# An antibody Fv against a Fis family transcriptional regulator

The surface this antibody covered on its target, a Fis family transcriptional regulator from Alteromonadales, was largely helical, with a short stretch of strand alongside. It combined hydrophobic leucine and alanine side chains with positively charged lysines and accessible backbone groups. Every structure and outcome described here was computed, and no binding was measured.

Target sequence: MRKSDKKLDNQIVKALTQVCHSALEDIDGFEWLTHTVNFDNFPESLKVVCIFDRNAKLAHYLKSDNKDSLTLMITKSLVDIGVELKNAQNQIELDSEENCTLYHGGNWRKRLA

Starting design: VH: QVQLQESGPGLVKPSETLSLTCTVSGFSILSDFWHWVRQAPGKGLEWLGVILEGRYIFYNTPFTSRLTISVDTSKNQFSLKLSSVTAADTAVYYCAREDSSDNAHWGQGTLVTVSS VL: EIVLTQSPDFQSVTPKEKVTITCRASQSVSSNLHWYQQKPDQSPKLLIKHASELVSGIPSRFSGSGSGTDFTLTINSLEAEDAATYYCQQGYEIPYTFGQGTKLEIK

Structure prediction before any mutation:
Amino acid sequence: MRKSDKKLDNQIVKALTQVCHSALEDIDGFEWLTHTVNFDNFPESLKVVCIFDRNAKLAHYLKSDNKDSLTLMITKSLVDIGVELKNAQNQIELDSEENCTLYHGGNWRKRLA
Amino acid sequence: QVQLQESGPGLVKPSETLSLTCTVSGFSILSDFWHWVRQAPGKGLEWLGVILEGRYIFYNTPFTSRLTISVDTSKNQFSLKLSSVTAADTAVYYCAREDSSDNAHWGQGTLVTVSS
Amino acid sequence: EIVLTQSPDFQSVTPKEKVTITCRASQSVSSNLHWYQQKPDQSPKLLIKHASELVSGIPSRFSGSGSGTDFTLTINSLEAEDAATYYCQQGYEIPYTFGQGTKLEIK
């Protein structure tokens, strides 16, 4: 990994940590988020995954008037550090601990691969 | 006006896979919520699962190991496959749309009988 | 999952009478409780959404009330055509669930 890629990744982590703090306060059932990136195909490869505890909470969020709030917070946070997602709809995903348990035995490394 | 129509075989043998398709006209399946619900003869309604905005799929807990819901965006269709069926899976199967104002639009339903 | 319990299971009713059907949820569903009518060999028909909102085209003799865990469907003057099975359904969280149904028959 190049030094410039590591610096950019650290900026992404910092920006998304702020989103995570806001989401923990504002969104019922939200637990954490993570990202994956391949800097040889940036920014298209950047993927942000928001993790809810239960599928019921995830579905409730998607039915709510605030269903776009995670996408908006993430997009804004990334723009503030000069990162513009090319297709936010496909680059920001929602998932749950419940689904990770059901389909990958709780192993997020396998589920996110 | 939104119209939903279920289609598929009306007779399925035990242990085989039940397969149904819901064809949607008048609205895109990439918006709103698209449900499968069933009703055994003389019994109540049982929610099976949903596709949210063509993307997020959730199943009722008893069905997580046997039920697959999928989307074909080019045909504006969503489908249900239920594996390892028994006589207990005999039911009228409905597809339904839930819009953003919580209005509901139901297909006519199709009876699927599980029998030797 | 949220269990919905309807009462009564069955009621034989004289036309023009007032009918009430109750639905109790095992936990709060706020106002995300809906009422359906189903006649034999037909798909369910939405009558009331969000506990009390009458759906367009449904006769005004139908009304709904309640929030949280206790809900009521009322038919203020029963018509013969109202003979059907009635279900409550919660849309508060998945899995969506239905009450066991209340069958109304005409005396």

Binder residues carry the prefix HC (heavy chain) or LC (light chain), and residues without a prefix belong to the target. Numbering runs sequentially along each chain and follows no antibody scheme.

In the starting model, CDR-H2 lay across target Asn55, Leu58, Ala59 and Leu62 and reached the strand at Ile92 and Leu94. CDR-L3 met the helical surface around Ala56 and His60, while CDR-H1, CDR-H3 and CDR-L3 converged on Lys63. Each variant was built on and compared with the best design so far, called the working design.

## 1. HC Phe33Tyr and LC Ile94Asn

HC Phe33 rested against target Lys63, and LC Ile94 against Asn55, Ala56 and Ala59. Making both more polar was predicted to be strongly deleterious, and the pair was dropped. No reliable complex emerged. An amide facing two alanines may have been costly to bury, but the effects of the two edits could not be separated.

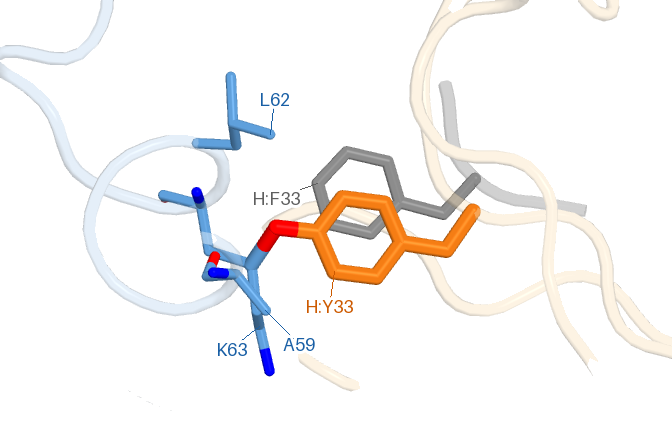
HC Phe33Tyr is shown with the old side chain in gray, the new one in orange, and target Ala59, Leu62 and Lys63 in blue. Each close-up shows one of several predicted models, with close polar atoms joined by dashes; the text goes by what most predictions agree on, which may be fewer bonds.

## 2. HC Tyr59Trp

HC Tyr59, in CDR-H2, only grazed target Tyr103. With tryptophan there, the modelled interaction got much weaker, and the antibody could no longer be placed with confidence. So slight an original contact did not explain the loss, although the larger ring may have crowded its neighbours.

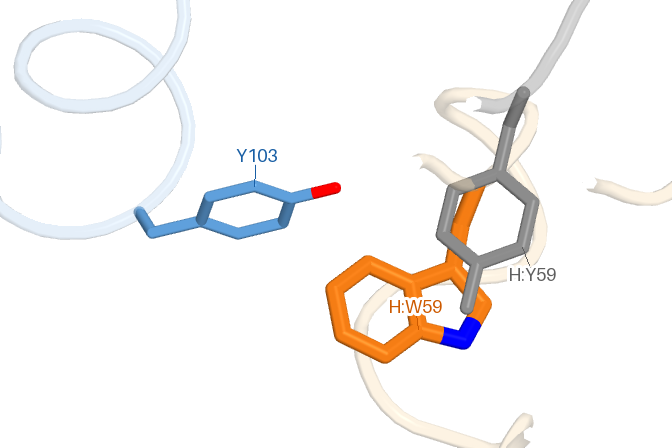
HC Tyr59Trp is shown beside target Tyr103.

## 3. HC Phe58Ser

This edit removed a CDR-H2 ring that lay against target Asn55 and Leu58. It was expected to hurt badly, and the binding arrangement became uncertain. Serine was probably too small and polar to cover that part of the helix.

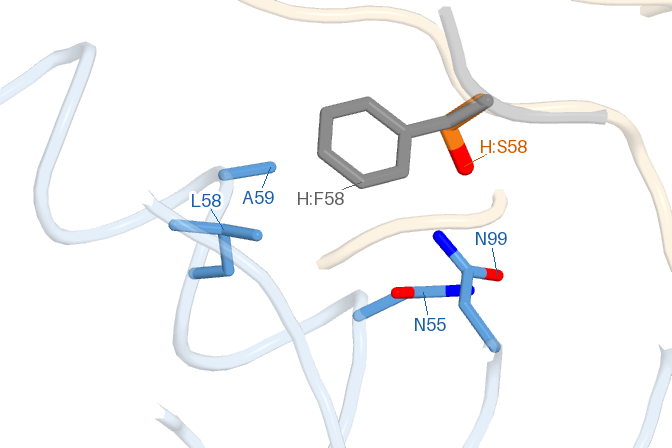
HC Phe58Ser is overlaid on the earlier design's pose, with target Asn55, Leu58, Ala59 and Asn99.

## 4. HC Phe58Tyr and LC Gly91Trp

Here the ring over target Asn55 and Leu58 gained a hydroxyl, while LC Gly91, whose backbone hydrogen-bonded to Lys63, gained a bulky side chain. The combination was predicted to be deleterious and was not kept.

HC Tyr58 touched Asn55 and Asn99 but no longer Leu58. LC Trp91 merely brushed His60 and Lys63, without the hydrogen bond, and LC Ile94 lost Ala59. New packing of HC Phe33 on Ala59 and HC Glu98 on Lys63 apparently did not compensate. Either edit could have been responsible.

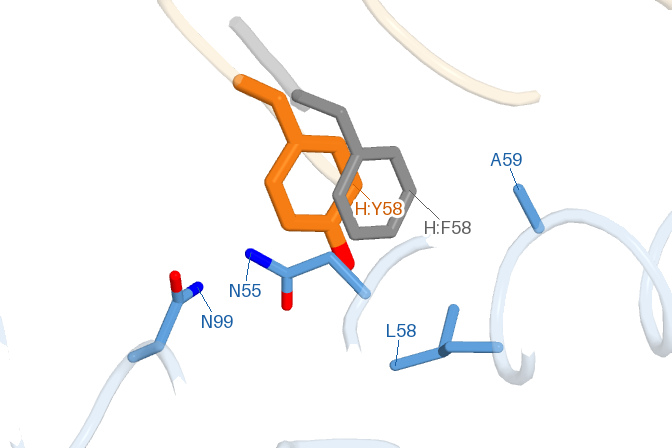
HC Phe58Tyr is shown among target Asn55, Leu58, Ala59 and Asn99.

## 5. HC Tyr59His

Histidine replaced the tyrosine that skimmed target Tyr103. The edit was predicted to be neutral, so the working design stayed as it was. HC His59 formed a hydrogen bond to Tyr103, and framework residue HC Thr64 settled against the same ring. A hydrogen bond at the rim of an interface often just replaces one to water, which may be why it brought no gain.

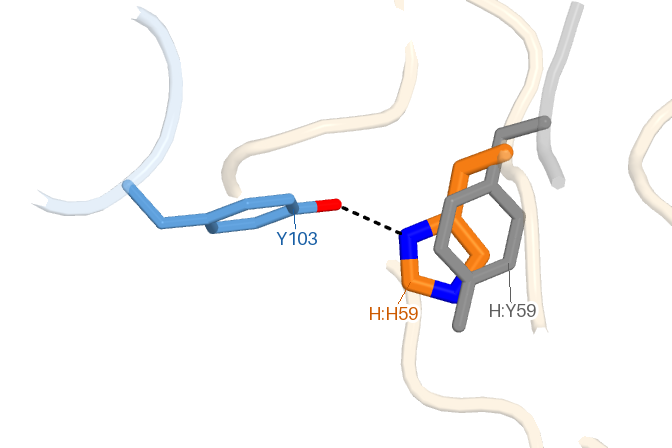
HC Tyr59His is shown next to target Tyr103.

## 6. HC Tyr56Ile

HC Tyr56, in CDR-H2, packed against target Leu62 and Leu94 and hydrogen-bonded to the Leu94 backbone. Isoleucine made the modelled interaction far weaker and left no dependable pose. Hydrophobicity alone seemed insufficient where tyrosine had supplied reach, a flat ring and a polar tip.

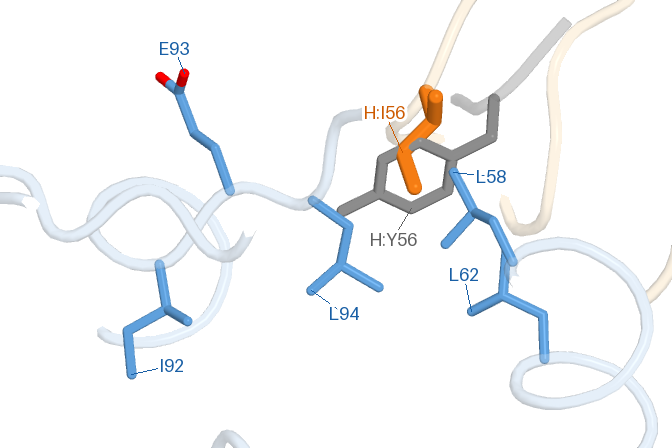
HC Tyr56Ile is shown with target Leu58, Leu62, Ile92, Glu93 and Leu94.

## 7. HC Phe33Tyr, HC Tyr56Met and LC Glu93Val

Before these edits, HC Phe33 touched target Lys63, HC Tyr56 bridged Leu62 and Leu94, and LC Glu93 lay against Ala56. The trio was predicted to be highly deleterious, with no trustworthy structure to inspect. Methionine, like isoleucine, lacks the tyrosine ring and hydroxyl, which made HC Tyr56Met a plausible cause, though the other edits may have contributed.

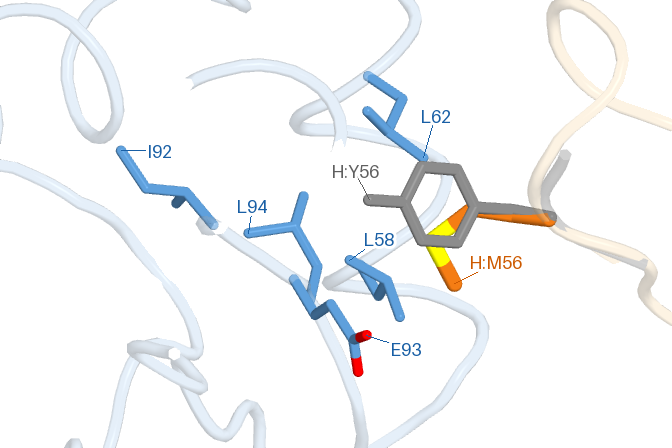
HC Tyr56Met is overlaid on the earlier design's pose, near target Leu58, Leu62, Ile92, Glu93 and Leu94.

## 8. HC Phe58Ser and LC Tyr92Trp

Serine again replaced the ring on target Asn55 and Leu58, this time alongside an edit to LC Tyr92, which met His60 through packing and a backbone hydrogen bond. The variant was expected to hurt severely, and its placement on the target was unresolved. HC Phe58Ser had done similar damage alone, so little could be learned about the LC tryptophan.

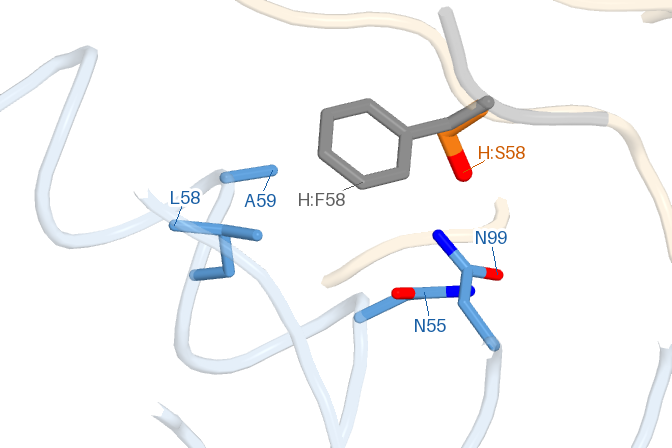
HC Phe58Ser is superimposed on the earlier design's pose, beside target Asn55, Leu58, Ala59 and Asn99.

## 9. HC Leu52Trp

HC Leu52, in CDR-H2, sat on target Ala59 and Leu62. Enlarging it to tryptophan left the modelled interaction about the same, and the edit was not adopted. The indole kept both contacts and reached Lys63, while HC Phe58 picked up Leu62. The site evidently had room for a large ring, but additional contact did not in itself improve the design.

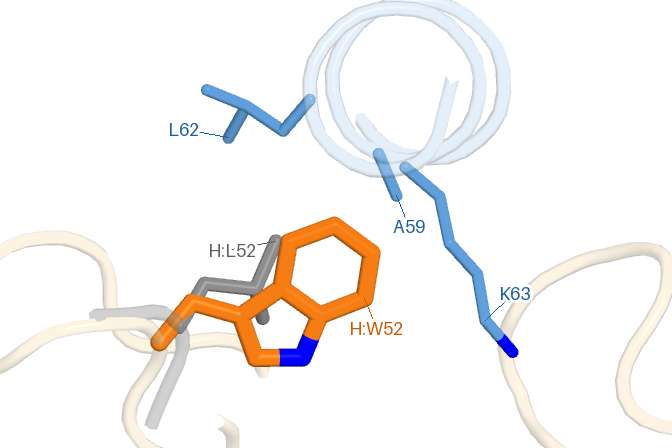
HC Leu52Trp is shown with target Ala59, Leu62 and Lys63.

## 10. HC Arg55Ile

HC Arg55, also in CDR-H2, hydrogen-bonded to the target backbone at Gln89 and Ile92. Isoleucine was predicted to be strongly deleterious, and no convincing complex formed in the model. A short hydrocarbon side chain cannot donate such bonds, so the loop probably lost an anchor.

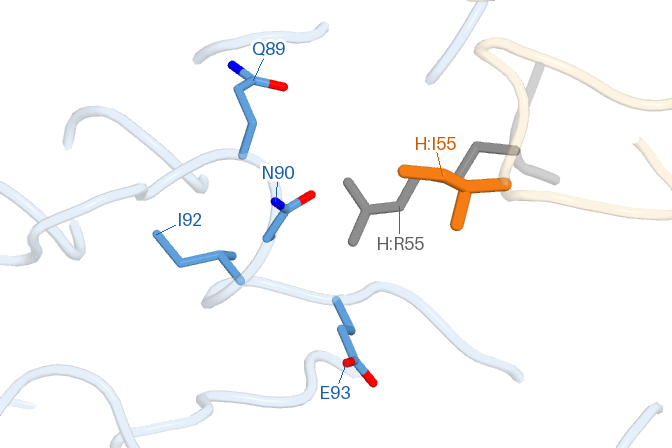
HC Arg55Ile is shown near target Gln89, Asn90, Ile92 and Glu93.

## 11. LC Tyr92Thr

In CDR-L3, LC Tyr92 leaned on target His60 and made a backbone hydrogen bond to it. The change to threonine was predicted to be neutral and was not carried forward. Threonine made no lasting contact with the target, suggesting that the His60 interactions had contributed little.

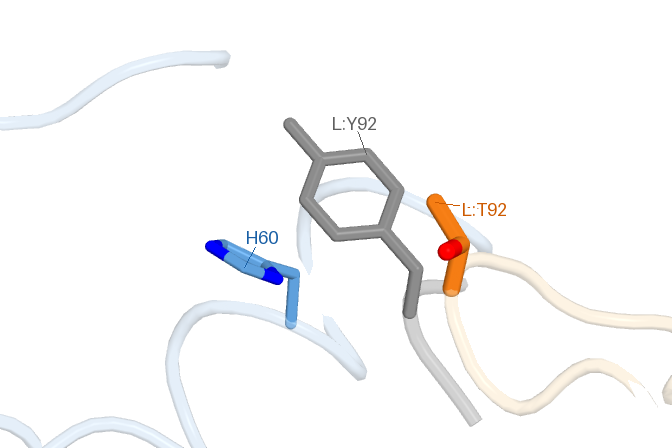
LC Tyr92Thr is shown beside target His60.

## 12. LC Ile94Val

This edit trimmed one carbon from the CDR-L3 side chain touching target Asn55, Ala56 and Ala59. The modelled interaction got stronger, and the variant became the working design. Valine retained Asn55 and Ala59 but not Ala56, and HC Asp102 lost its salt bridge to Lys63. These losses did not explain the gain; perhaps the smaller hydrophobic group fitted more comfortably against the helix.

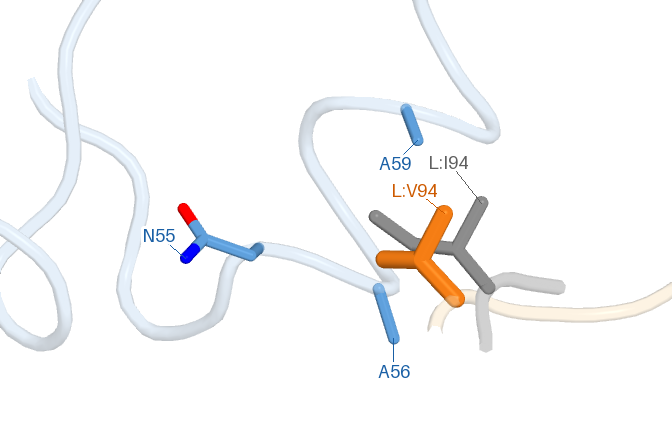
LC Ile94Val is shown with target Asn55, Ala56 and Ala59.

## 13. LC Tyr96Arg

LC Tyr96, in CDR-L3, formed a hydrogen bond with target Lys63. Arginine was expected to hurt and was set aside. It put a positive charge close to the lysine, and the repulsion and lost hydrogen bond probably outweighed the return of the salt bridge from HC Asp102.

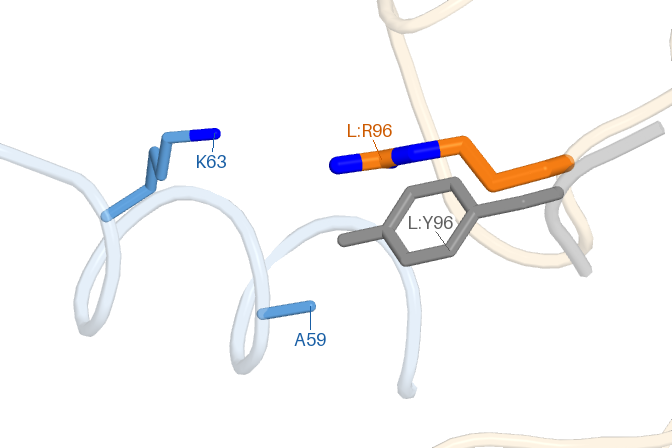
LC Tyr96Arg is shown near target Ala59 and Lys63.

## 14. HC Leu52Ile

In the working design, HC Leu52 now packed only against target Leu62. Its isomer isoleucine was predicted to be beneficial and was carried forward. The Leu62 contact persisted, and HC Phe33 also came to rest on that leucine. Moving the branch point closer to the backbone may have let the two binder residues fit around it together.

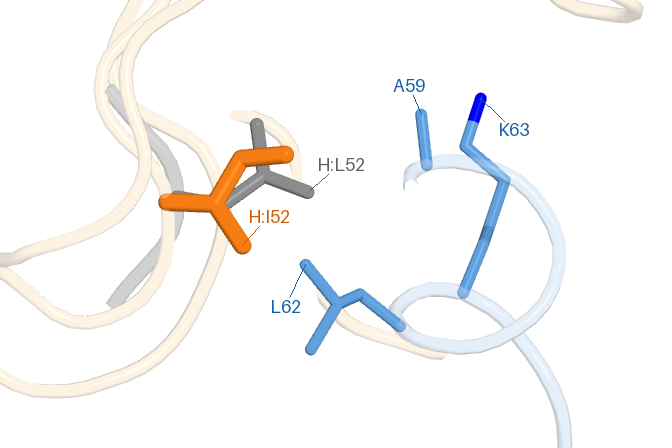
HC Leu52Ile is shown with target Ala59, Leu62 and Lys63.

## 15. HC Arg55Asp, HC Tyr59Met and LC Asn32Lys

At this stage HC Arg55 bonded to the backbone of target Gln89, HC Tyr59 grazed Tyr103, and LC Asn32, in CDR-L1, lightly touched Lys63. With all three replaced, the modelled interaction got weaker, and the working design stood.

Neither HC Asp55 nor LC Lys32 held a stable contact, and HC Met59 stayed marginal. HC Glu53 gained packing on Lys67, while HC Phe33 lost Leu62. The missing arginine bond was a likely contributor, but no edit was isolated.

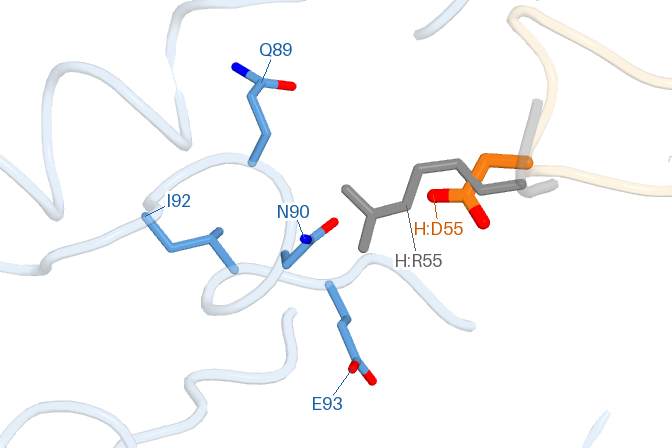
HC Arg55Asp is shown near target Gln89, Asn90, Ile92 and Glu93.

## 16. HC Leu30Ser and HC Ile57Pro

Neither HC Leu30, in CDR-H1, nor HC Ile57, in CDR-H2, consistently touched the target. Together the edits were expected to help, and both entered the working design. The new residues made no steady contact either, but HC Ile52 gained Ala59 and HC Phe58 gained Leu62. The effect was presumably indirect. Proline may have restrained CDR-H2, or serine may have altered how CDR-H1 sat.

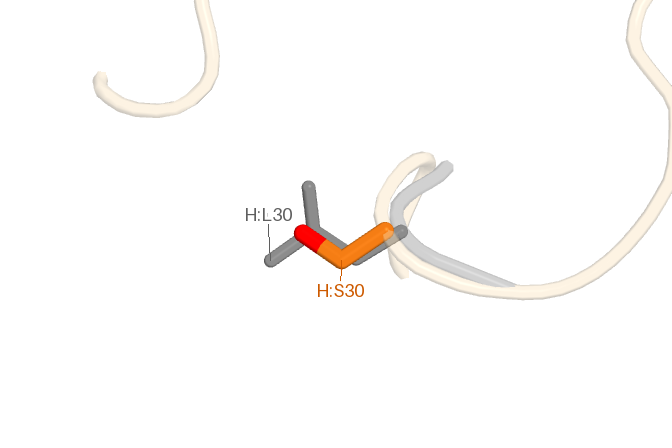
HC Leu30Ser is shown with no target residue close enough to be drawn.

## 17. HC Arg55Leu

HC Arg55 was again bonded to the backbone of both Gln89 and Ile92 on the target. Replacing it with leucine was predicted to be highly deleterious, and the edit was discarded. Leucine found no stable partner, and the antibody shifted on the target. As with isoleucine and aspartate, the result pointed to a need for a long hydrogen-bond donor.

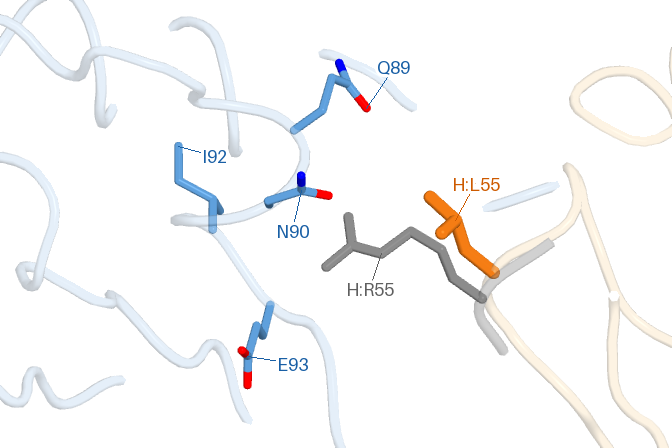
HC Arg55Leu is shown with target Gln89, Asn90, Ile92 and Glu93.

## 18. HC Asp32Gly, HC Phe33Trp and HC Ile52Tyr

In CDR-H1, HC Asp32 had no persistent target contact and HC Phe33 lay on Lys63, while HC Ile52 covered Ala59 and Leu62. The three edits were jointly predicted to be beneficial and were kept.

HC Trp33 spanned Ala59, Leu62 and Lys63, HC Tyr52 held Leu62, and HC Gly32 remained off the interface. HC Thor64 gained packing on Leu102. The salt bridge from HC Glu53 to Lys67 and the backbone bond from LC Gly91 to Lys63 both disappeared. Broader aromatic coverage of the helix may have outweighed those losses, although the credit belonged to the set as a whole.

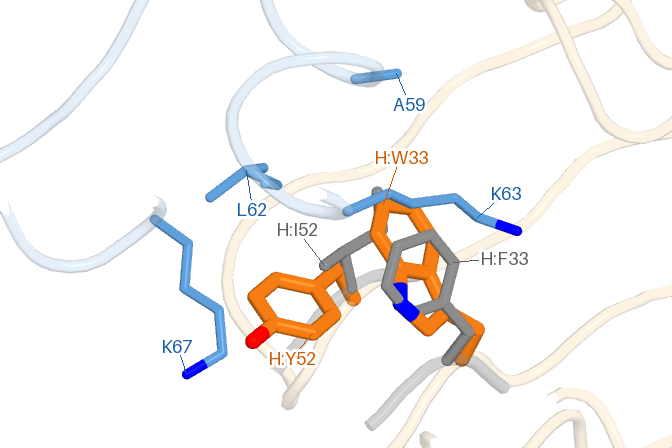
HC Phe33Trp and HC Ile52Tyr are shown with target Ala59, Leu62, Lys63 and Lys67.

## The resulting design

Variant 18 was the best overall, with a confidently modelled interface and a predicted interaction far stronger than at the start. It carried HC Leu30Ser, HC Asp32Gly, HC Phe33Trp, HC Leu52Tyr (by way of isoleucine), HC Ile57Pro and LC Ile94Val.

Final design: VH: QVQLQESGPGLVKPSETLSLTCTVSGFSISSGWWHWVRQAPGKGLEWLGVIYEGRYPFYNTPFTSRLTISVDTSKNQFSLKLSSVTAADTAVYYCAREDSSDNAHWGQGTLVTVSS VL: EIVLTQSPDFQSVTPKEKVTITCRASQSVSSNLHWYQQKPDQSPKLLIKHASELVSGIPSRFSGSGSGTDFTLTINSLEAEDAATYYCQQGYEVPYTFGQGTKLEIK

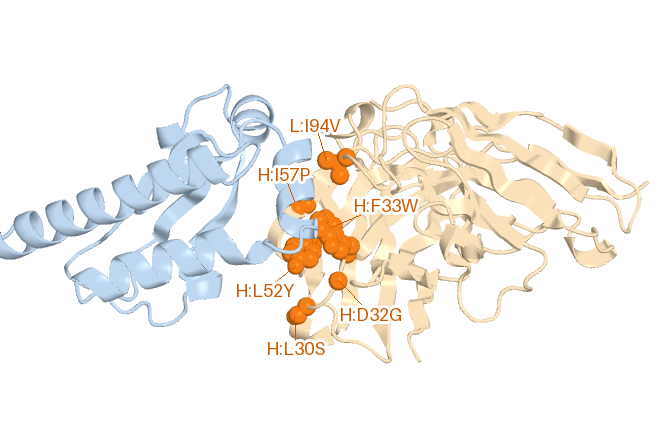
The whole final complex is shown with the target in pale blue, the binder in pale orange, and side chains that differ from the start as orange spheres.

## What the target wanted from a binder

The predictions favored three CDR-H2 anchors: HC Arg55 donating hydrogen bonds to the backbone of target Gln89 and Ile92, HC Tyr56 linking Leu62 to the strand at Leu94, and HC Phe58 covering the helix from Asn55 to Leu62. Around Ala59 and Leu62 they favored well-fitted hydrophobic surface, supplied by a compact valine at LC position 94 and, as part of a combined change, by HC Trp33 and HC Tyr52. HC position 52 accepted both aliphatic and aromatic residues, and size alone brought no gain.

Target Lys63 was best served by acidic or hydrogen-bond-accepting partners, with HC Glu98 and LC Tyr96 present in the final interface. Contacts with His60 and Lys67 appeared dispensable, and an added bond to Tyr103 made no clear difference, whereas loop residues outside the interface proved worth varying.

The predictions argued against swapping the three anchors for small or aliphatic residues, putting tryptophan at HC position 59, or placing positive charge beside Lys63. Asparagine at LC position 94 and tryptophan at LC position 91 also looked unfavorable, though each was seen only in combination with another edit.